# Fitting a nanobody to a TusA family protein

The surface this nanobody covers is mostly β-sheet, with hydrophobic side chains in the middle, a polar N-terminal segment on one side and a charged loop on the other. It belongs to a TusA family sulfurtransferase from Candidatus Acidulodesulfobacterales. Every structure and effect described here is a computer prediction, with no binding measurements behind it.

Target: MDNNRKIDITGMCCSVPIIKISRELKDMQSGDILLALSDKVSMENDIPAFCRQSGNELLGLETSEQDQKLPEGTIAFYIKKG

Starting nanobody: QVQLQESGGGLVQAGSSLRLACAATGSDVSDFLMGWYRQAPGKQRGMVAIILRSGRTFYADSVKGRFTISRDNAKNTVYLQMNSLKPEDTATYYCHALDFYLIGRSNPNANYWGQGTQVTVSS

The two are predicted to dock like this:
């Protein structure tokens, strides 16, 4: 069976996070979930835009306030491969 | 390491309800991204429902309002309550856990699957 995946994009800037998300999703099957951990507020705009343009679905996100086990200052994005 | 065992599948009539259970051993379900997936013959496996460590839930559009995922940490079990079943819900249902160890070292993408339980909904 194929697997859901997680990636750490903290500390990355500019287009690098989106490129890495895109490459990871390419290797996944439709319906699989990618968890992306970010520390950049800009990803709250960039990831939803990428999902709309690429045919993937952003299910939602959680901050360290919503999931206390996340590192402080981070955001987990839950992306379903289209 | 976690081992997952599904139960509760069966043959039912359209409009019926079933409750699937996924009993976990070896680790706490609260440490994982838990979910239910299903696969019908000739189709790709699809997400049905997931429950986050925070308790937030997400559902496939085709099951919203009919299915409910829940987690009982004391019993170390995740449930899928399936109401108003349709023939289109016929599939093998799999419990899934994604290891939520974000600072991974030996196995950063460890996925765990149960063996599956069959749900058949006749018209």
């Amino acid at each position: 069976m194929d697997n859901n995946r997680k990636i750490d994009i903290t500390g990355m800037c500019c287009s690098v996070p989106i490129i890495k998300i895109s490459r990871e999703l390419k290797d996944m099957q439709s319906g699989d979930i990618l968890l992306a951990l970010s520390d950049k507020v800009s990803m709250e705009n960039d990831i939803p835009a990428f999902c709309r343009q690429s045919g993937n679905e952003l299910l939602g996100l959680e901050t360290s306030e919503q999931d206390q086990k996340l590192p402080e200052g981070t955001i987990a994005f839950y992306i379903k491969k289209g | 390491q976690v081992q997952l065992q599904e139960s509760g599948g069966g043959l039912v009539q359209a409009g019926s309800s079933l409750r699937l259970a996924c009993a976990a051993t070896g680790s706490d379900v609260s440490d994982f991204l838990m979910g239910w997936y299903r696969q019908a013959p000739g189709k790709q496996r699809g997400m049905v429902a997931i429950i986050l460590r925070s308790g937030r839930t997400f559902y496939a559009d085709s099951v919203k309002g009919r299915f409910t995922i829940s987690r009982d940490n004391a019993k170390n079990t995740v449930y899928l309550q399936m109401n108003s079943l349709k023939p289109e819900d016929t599939a093998t249902y799999y419990c899934h856990a994604l290891d939520f160890y974000l600072i991974g070292r030996s196995n950063p993408n460890a996925n765990y699957w149960g063996q599956g339980t069959q749900v058949t909904v006749s018209s």

Residues are numbered sequentially along each chain, not by an antibody scheme. Each variant is made from, and compared with, the template: the best design so far. Substitutions are always in the nanobody, and the residues they touch are the target's unless stated otherwise.

## CDR2 and the target's charged edge

What do Leu33→Met in CDR1 and Leu52→Met and Arg53→Gly in CDR2 do together? Both leucines rest on Tyr78, Leu52 also touches Glu62, and Arg53 forms a salt bridge with Asp67 while lying against the like-charged Lys69.

Predicted affinity is essentially unchanged, so the template stays. Met33 shifts to Asn4, Met52 keeps Tyr78, and the Gly53 backbone hydrogen-bonds to Lys69. Relief from charge repulsion may offset the lost salt bridge.

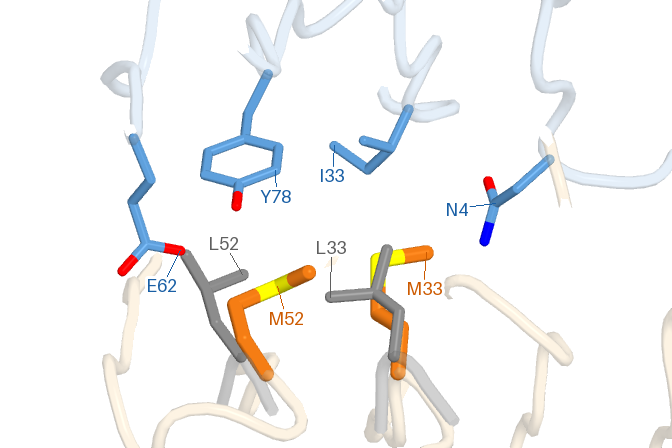
Leu52→Met and Leu33→Met near target Asn4, Glu62 and Tyr78, with old side chains gray, new ones orange and target residues blue. Throughout, dashed lines are the polar contacts of just the one model drawn; the text follows the consensus of the predictions, so the two can differ.

How does CDR2 respond to Arg53→Lys, Ser54→Gln and Phe58→Thr? Beside the Arg53 salt bridge, Ser54 hydrogen-bonds to Glu62 and Phe58 lies over Leu59 and Gly60.

Predicted affinity decreases, and the nanobody cannot be placed reliably. Lysine preserves the charge, so the longer glutamine or the missing aromatic ring is the likelier cause.

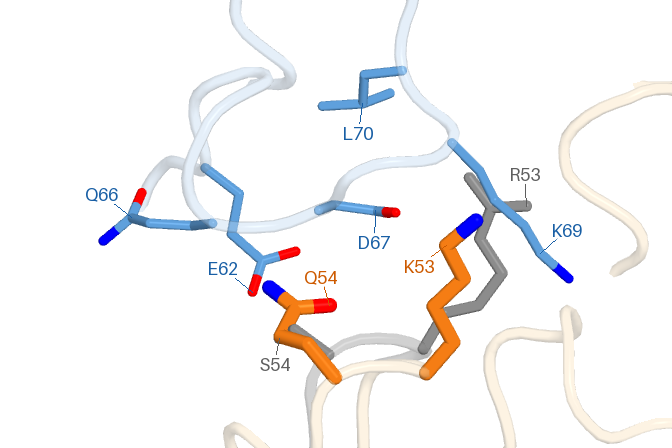
Arg53→Lys and Ser54→Gln laid onto the template's pose, near target Glu62, Asp67 and Lys69.

What follows from Ser54→Gly and Arg56→Asn? Both original residues engage Glu62, the arginine through a salt bridge, and Arg56 also hydrogen-bonds to the Leu61 backbone.

The result is lower predicted affinity and an uncertain pose. Removing the hydroxyl and the positive charge together may leave Glu62 poorly partnered.

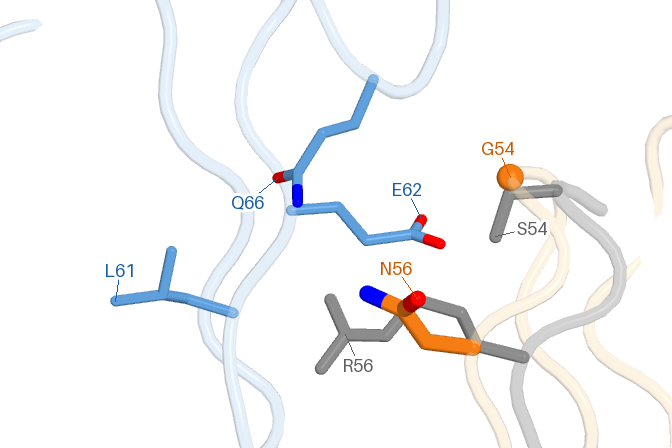
Arg56→Asn and Ser54→Gly beside target Leu61, Glu62 and Gln66.

What if Ser54→Gln is paired with Ile50→Val? Ser54 bonds to Glu62, whereas Ile50 only grazes Leu59.

Predicted affinity drops, with no dependable binding mode. Suspicion falls on glutamine, which may be too long to reproduce serine's bond, though valine could alter the loop's support.

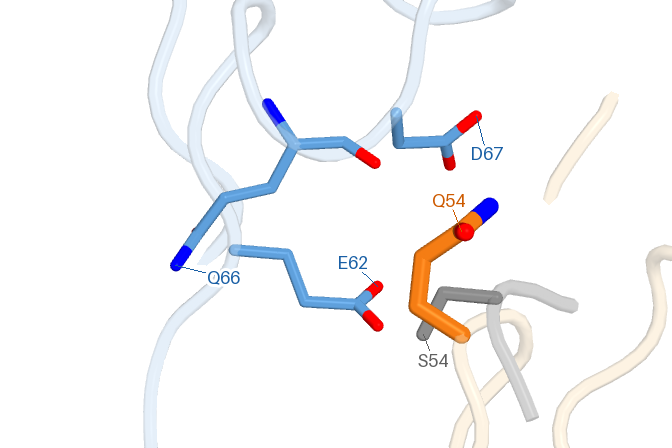
Ser54→Gln near target Glu62, Gln66 and Asp67.

Where do Leu52→Tyr and Arg56→Val lead? Leu52 sits against Glu62 and Tyr78, and Arg56 ties down Glu62 and the Leu61 backbone.

Predicted affinity decreases sharply, and the complex is poorly defined. Tyrosine may crowd the space by Tyr78, while valine offers the carboxylate nothing polar.

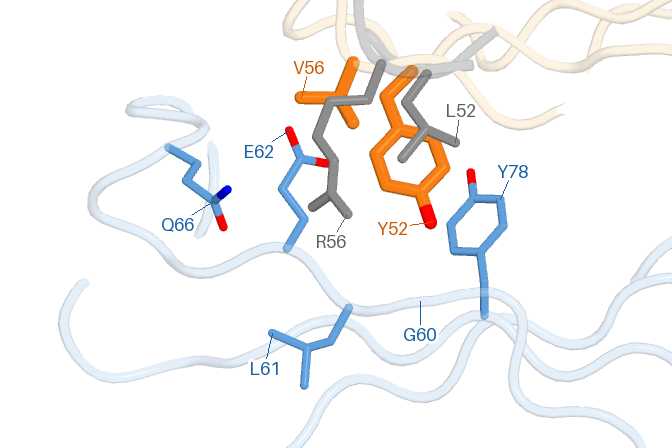
Leu52→Tyr and Arg56→Val with target Leu61, Glu62 and Tyr78.

What is the effect of Arg53→Met, Ser54→Lys and Arg56→Lys? The original trio supplies polar contacts to Asp67, Glu62 and the Leu61 backbone.

A large decrease in predicted affinity comes with an unreliable pose. The loop keeps its net charge, which suggests that side-chain shape and placement matter beyond simple attraction to an acidic patch.

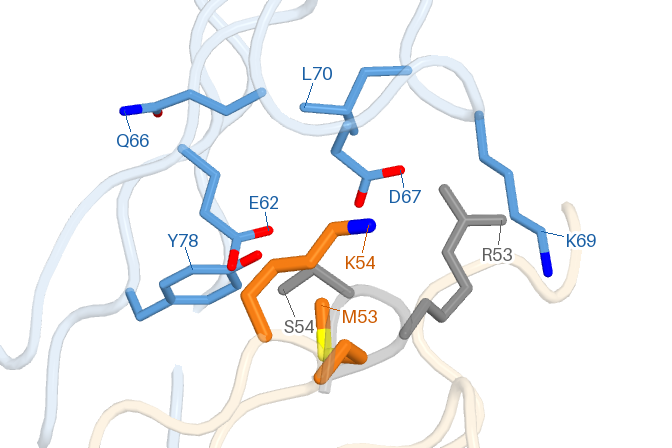
Arg53→Met and Ser54→Lys near target Glu62, Asp67 and Lys69.

## The loops across the sheet

How do Arg53→Leu, Ser54→Trp and Leu98→Phe fare? The first two replace the partners of Asp67 and Glu62, and Leu98, in CDR3, leans on Asn4.

Predicted affinity falls, and no trustworthy pose emerges. Bulky, largely nonpolar groups are probably a poor match for these polar neighbors.

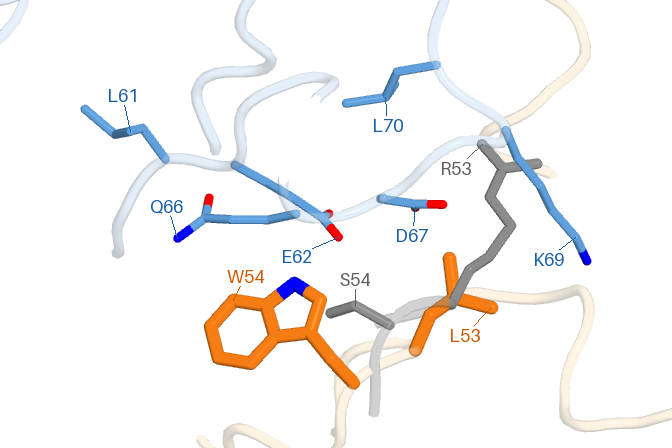
Ser54→Trp and Arg53→Leu among target Glu62, Asp67 and Lys69.

What comes of Leu52→Met, Phe58→Asp and Tyr101→Arg? Leu52 contacts Glu62 and Tyr78, Phe58 covers Leu59 and Gly60, and Tyr101 brushes Lys6.

Predicted affinity is much lower, and the placement is doubtful. Met52 was tolerated in the first variant, so likelier causes are a charge on the hydrophobic Leu59 patch or an arginine near the positive Lys6.

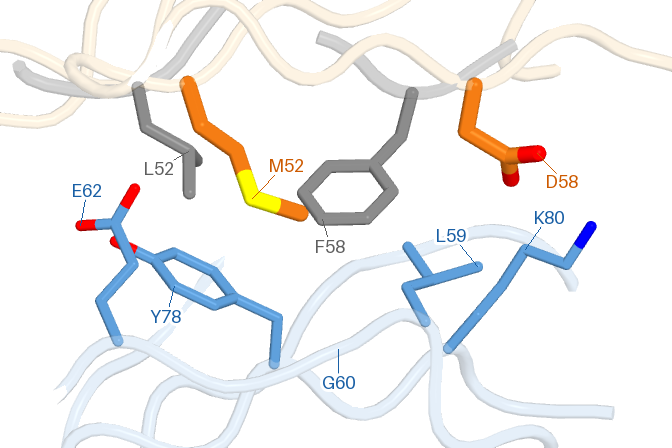
Phe58→Asp and Leu52→Met near target Leu59, Gly60, Glu62 and Tyr78.

What happens with Arg53→Val, Ser54→Arg and Leu102→Ser? Arg53 pairs with Asp67, Ser54 bonds to Glu62, and Leu102 just reaches Lys6.

Predicted affinity decreases, again without a settled pose. Moving the arginine one place along may not suit the acidic edge. Every replacement of Ser54 has accompanied a decrease, although none is made alone.

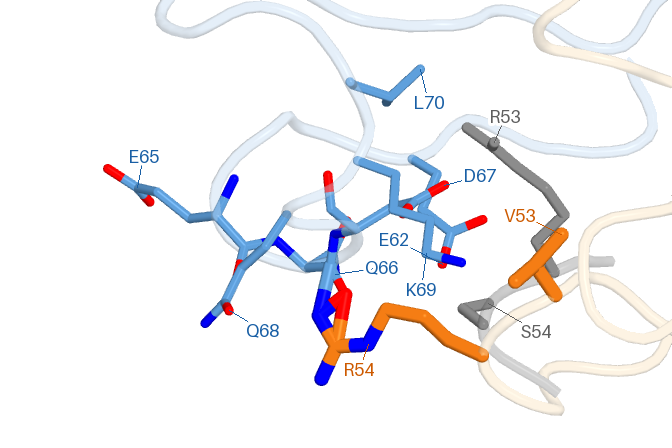
Ser54→Arg and Arg53→Val near target Glu62, Asp67 and Lys69.

What do Asp31→Glu and Phe100→Tyr bring? Asp31 in CDR1 forms a salt bridge with Lys69, and Phe100 in CDR3 sits on Leu35 and Tyr78.

Predicted affinity increases greatly, and this variant becomes the template. Glu31 keeps the salt bridge and also lies along Lys69. Tyr100 keeps the ring's packing and adds a hydrogen bond to Tyr78. Each seems to extend an existing interaction, though their shares cannot be separated.

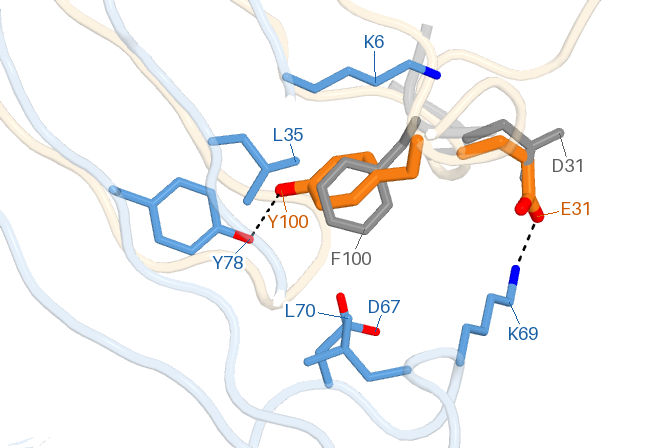
Phe100→Tyr and Asp31→Glu with target Leu35, Lys69 and Tyr78.

How does the interface take Phe32→Tyr, Leu52→Gly and Arg105→Ser? Phe32 has no lasting target contact, Leu52 rests on Tyr78, and Arg105 hydrogen-bonds to the Asp8 backbone.

Predicted affinity falls steeply. Neither Tyr32 nor Ser105 holds a contact, Gly52 scarcely reaches Tyr78, and the nanobody's Tyr100 stops packing on that ring too. Uncovering Tyr78 is a plausible cause.

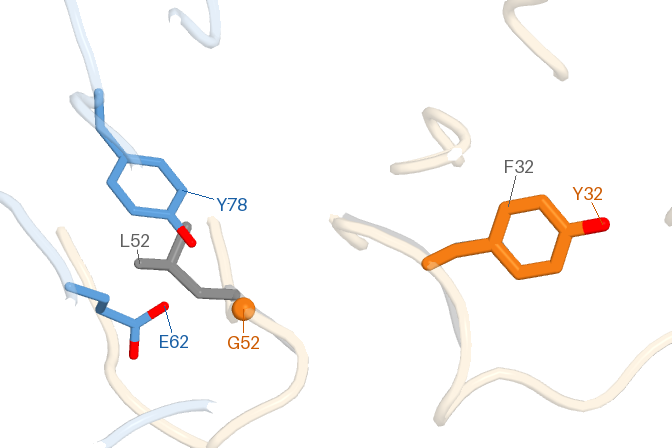
Leu52→Gly and Phe32→Tyr, with target Glu62 and Tyr78.

## CDR3 and the target's N-terminal segment

What results from His96→Asn, Arg105→Ile and Asn111→Ser? His96 and Asn111 both touch and hydrogen-bond to Asn4, Asn111 also meets Asn3, and Arg105 bonds to the Asp8 backbone.

Predicted affinity increases, and all three substitutions enter the template. Asn96 keeps the bond to Asn4, Ser111 bonds to Asn3, and the nanobody's Leu98 gains contact with Arg5. Smaller polar residues may let this segment nestle closer. Ile105 makes no stable contact here, so its role is unexplained.

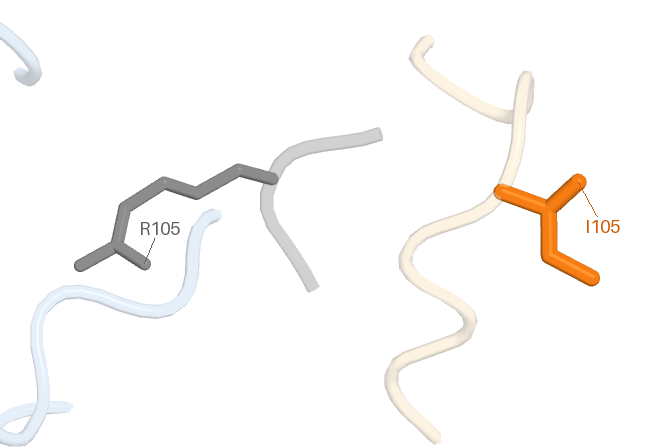
Arg105→Ile, with the old nanobody laid onto the new pose and no target residue near enough to draw.

What about Glu31→Met, Leu33→Gln and Asn109→Asp? Glu31 pairs with Lys69, Leu33 lies on Tyr78, and Asn109 skims Asn3.

Predicted affinity decreases markedly, and the pose becomes uncertain. Giving up a salt bridge and making a hydrophobic contact polar could both contribute, as could the added charge.

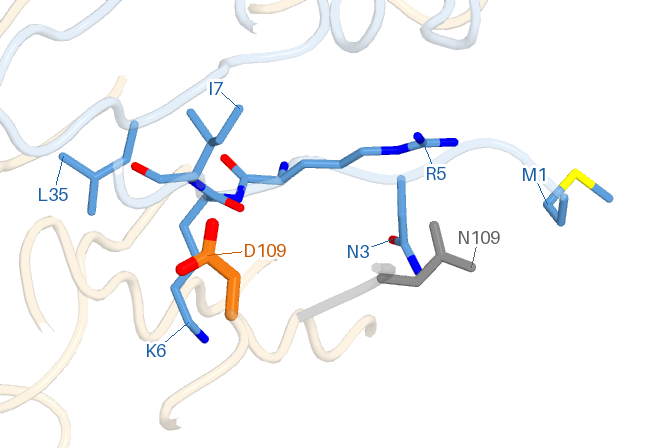
Asn109→Asp laid onto the template's pose, near target Asn3, Arg5 and Lys6.

How do Leu52→Thr, Tyr101→Asp and Leu102→Ala play out? Leu52 touches Glu62 and Tyr78, the Tyr101 backbone bonds to Lys6, and Leu102 now lies against Lys6, Asp8 and Leu37.

Predicted affinity rises, making this the template. Thr52 keeps both contacts and adds a hydrogen bond to Glu62, apparently suiting a spot that is part acidic and part aromatic. Asp101 hardly touches Lys6, which now bonds to the Ala102 backbone. Framework Met47 also gains contacts with Gly31 and Ile33, so the benefit may be spread widely.

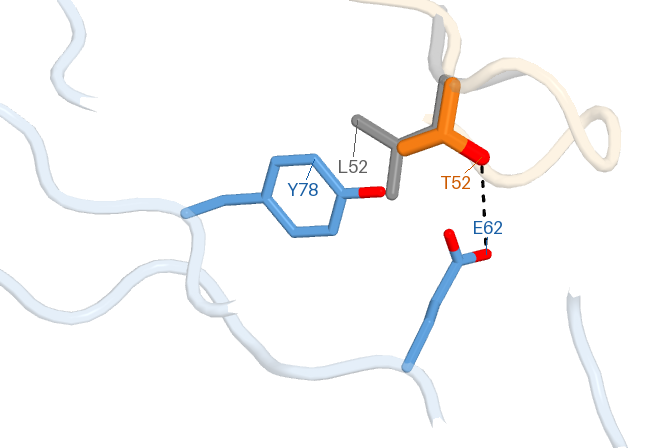
Leu52→Thr beside target Glu62 and Tyr78.

What changes with Leu98→Ser, Asp101→Glu and Ser111→Gly? Leu98 nestles among Asn4, Arg5 and Leu35, Asp101 grazes Lys6, and Ser111 hydrogen-bonds to Asn3 and the Asn4 backbone.

There is a decrease in predicted affinity. Ser98 bonds to Asn4 but gives up leucine's packing, Gly111 loses serine's bonds, and Glu101 remains marginal. The nanobody's Asn96 also loses its bond to Asn4, suggesting a looser hold on the whole segment.

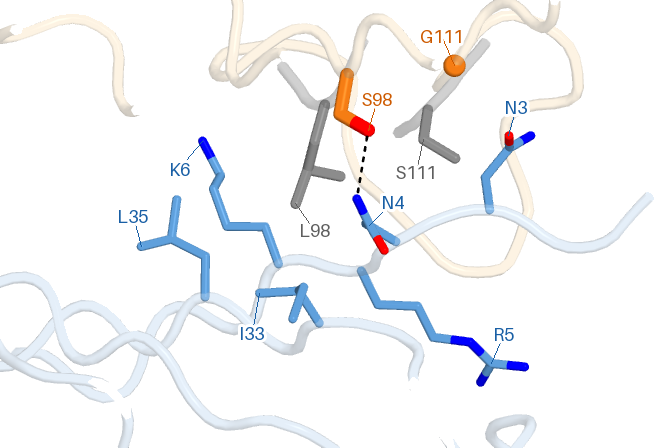
Leu98→Ser and Ser111→Gly near target Asn3, Asn4, Arg5 and Leu35.

## The rim of the interface

What do Arg56→His and Ser106→His do? In this template Arg56 bonds to the Leu61 backbone and touches Glu62 without a salt bridge, while Ser106 hydrogen-bonds to Glu24 on a helix.

Predicted affinity holds about level, and the template is kept. His106 preserves the Glu24 bond, while His56 only brushes Glu62. With the nanobody's Thr52 and Ser54 both serving Glu62, the arginine may be dispensable.

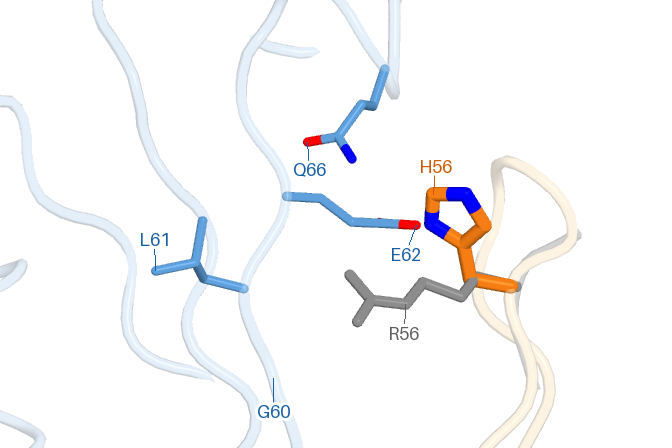
Arg56→His near target Leu61 and Glu62.

Where do Glu31→Leu, Tyr100→Asn and Asn109→Gly leave the design? Glu31 pairs with Lys69, Tyr100 covers Leu35 and Tyr78 and bonds to Tyr78 and Lys6, and Asn109 has no persistent contact.

Predicted affinity decreases by a wide margin. Leu31 touches Lys69 but cannot pair with its charge, Asn100 retains only Leu35, and Gly109 grazes Asn3. The lost salt bridge and aromatic ring probably account for most of this.

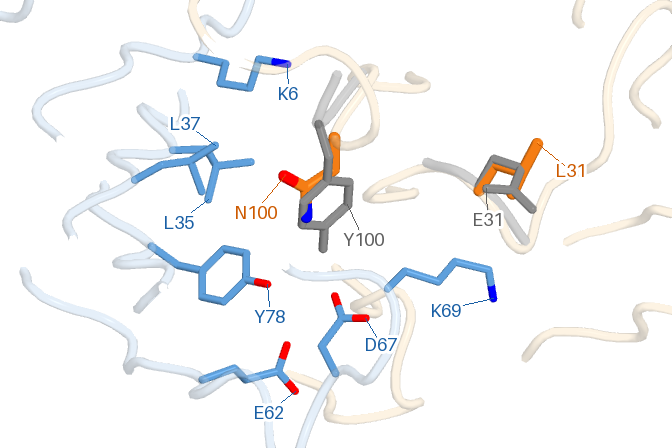
Tyr100→Asn and Glu31→Leu with target Lys6, Leu35, Lys69 and Tyr78.

How do Arg53→Tyr and Asn109→Asp combine? Arg53 touches Lys69 and forms a salt bridge with Asp67, while Asn109 stays clear of the target.

They bring a large drop in predicted affinity. Tyr53 lies on Asp67 and Leu70 with no salt bridge, although the nanobody's Asp101 gains one with Lys69. Glycine was tolerated at 53 earlier, so lost charge may not be the whole explanation. Asp109 touches nothing steadily, yet both variants carrying it fare badly.

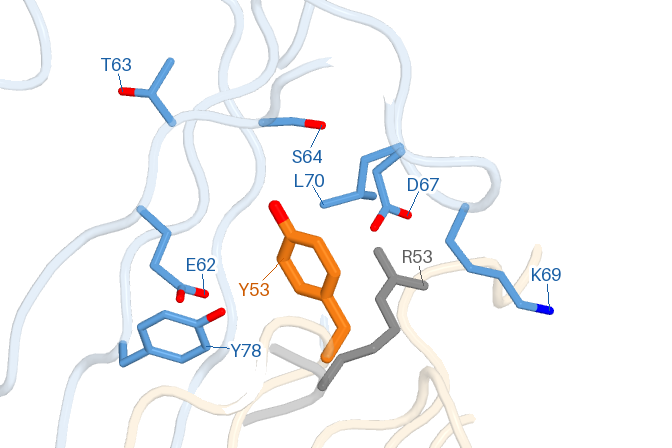
Arg53→Tyr near target Asp67, Lys69 and Leu70.

What follows Phe58→Leu, Leu98→Ile and Ser106→Pro? Phe58 covers Leu59 and Gly60, Leu98 contacts Asn4, Arg5 and Leu35, and Ser106 bonds to Glu24.

Predicted affinity decreases strongly. Leu58 trades Gly60 for Tyr78, Ile98 keeps only Asn4, and Pro106 loses Glu24. CDR3 backbone bonds to Asn3 and Lys6 also disappear, so proline or the β-branched isoleucine may distort the loop.

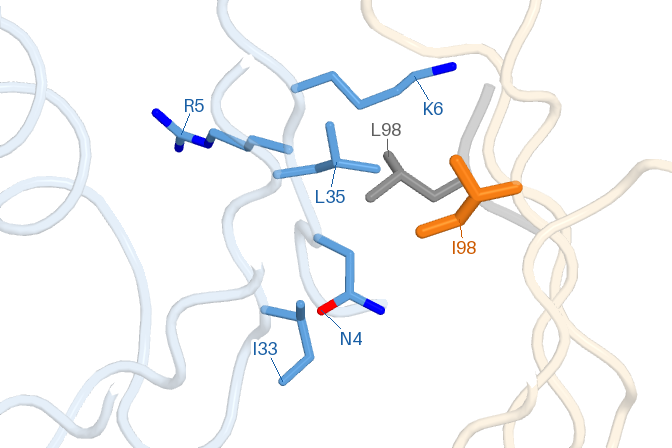
Leu98→Ile near target Asn4, Arg5 and Leu35.

## What this target wants

The best design carries Asp31→Glu, Leu52→Thr, His96→Asn, Phe100→Tyr, Tyr101→Asp, Leu102→Ala, Arg105→Ile and Asn111→Ser. Its predicted affinity is far above that of the start, and its interface is modelled with confidence.

Final nanobody: QVQLQESGGGLVQAGSSLRLACAATGSDVSEFLMGWYRQAPGKQRGMVAIITRSGRTFYADSVKGRFTISRDNAKNTVYLQMNSLKPEDTATYYCNALDYDAIGISNPNASYWGQGTQVTVSS

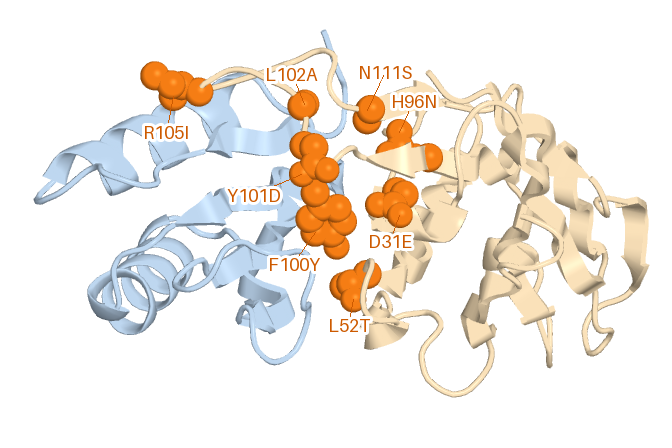
The final complex, with the target pale blue, the nanobody pale orange and side chains that differ from the start as orange spheres.

Because substitutions come in groups, preferences at single positions are inferences. On the sheet, the predictions favor tyrosine at nanobody position 100 to cover the target's Leu35 and bond to Tyr78, with Leu33, Phe58 and Leu98 providing hydrophobic packing. At the charged edge they favor Glu31 for the target's Lys69, small hydroxyl residues at 52 and 54 for Glu62, and Arg53 for Asp67.

For the target's Asn3 and Asn4, the predictions favor compact polar residues at 96 and 111. They also favor a CDR3 whose backbone can bond to Lys6 and Asp8, with a hydrogen-bond donor at 106 for Glu24.

They disfavor replacing Ser54, putting glycine or tyrosine at 52, removing the acid at 31 or the rings at 58 and 100, reshaping Leu98, and introducing proline at 106 or aspartate at 109.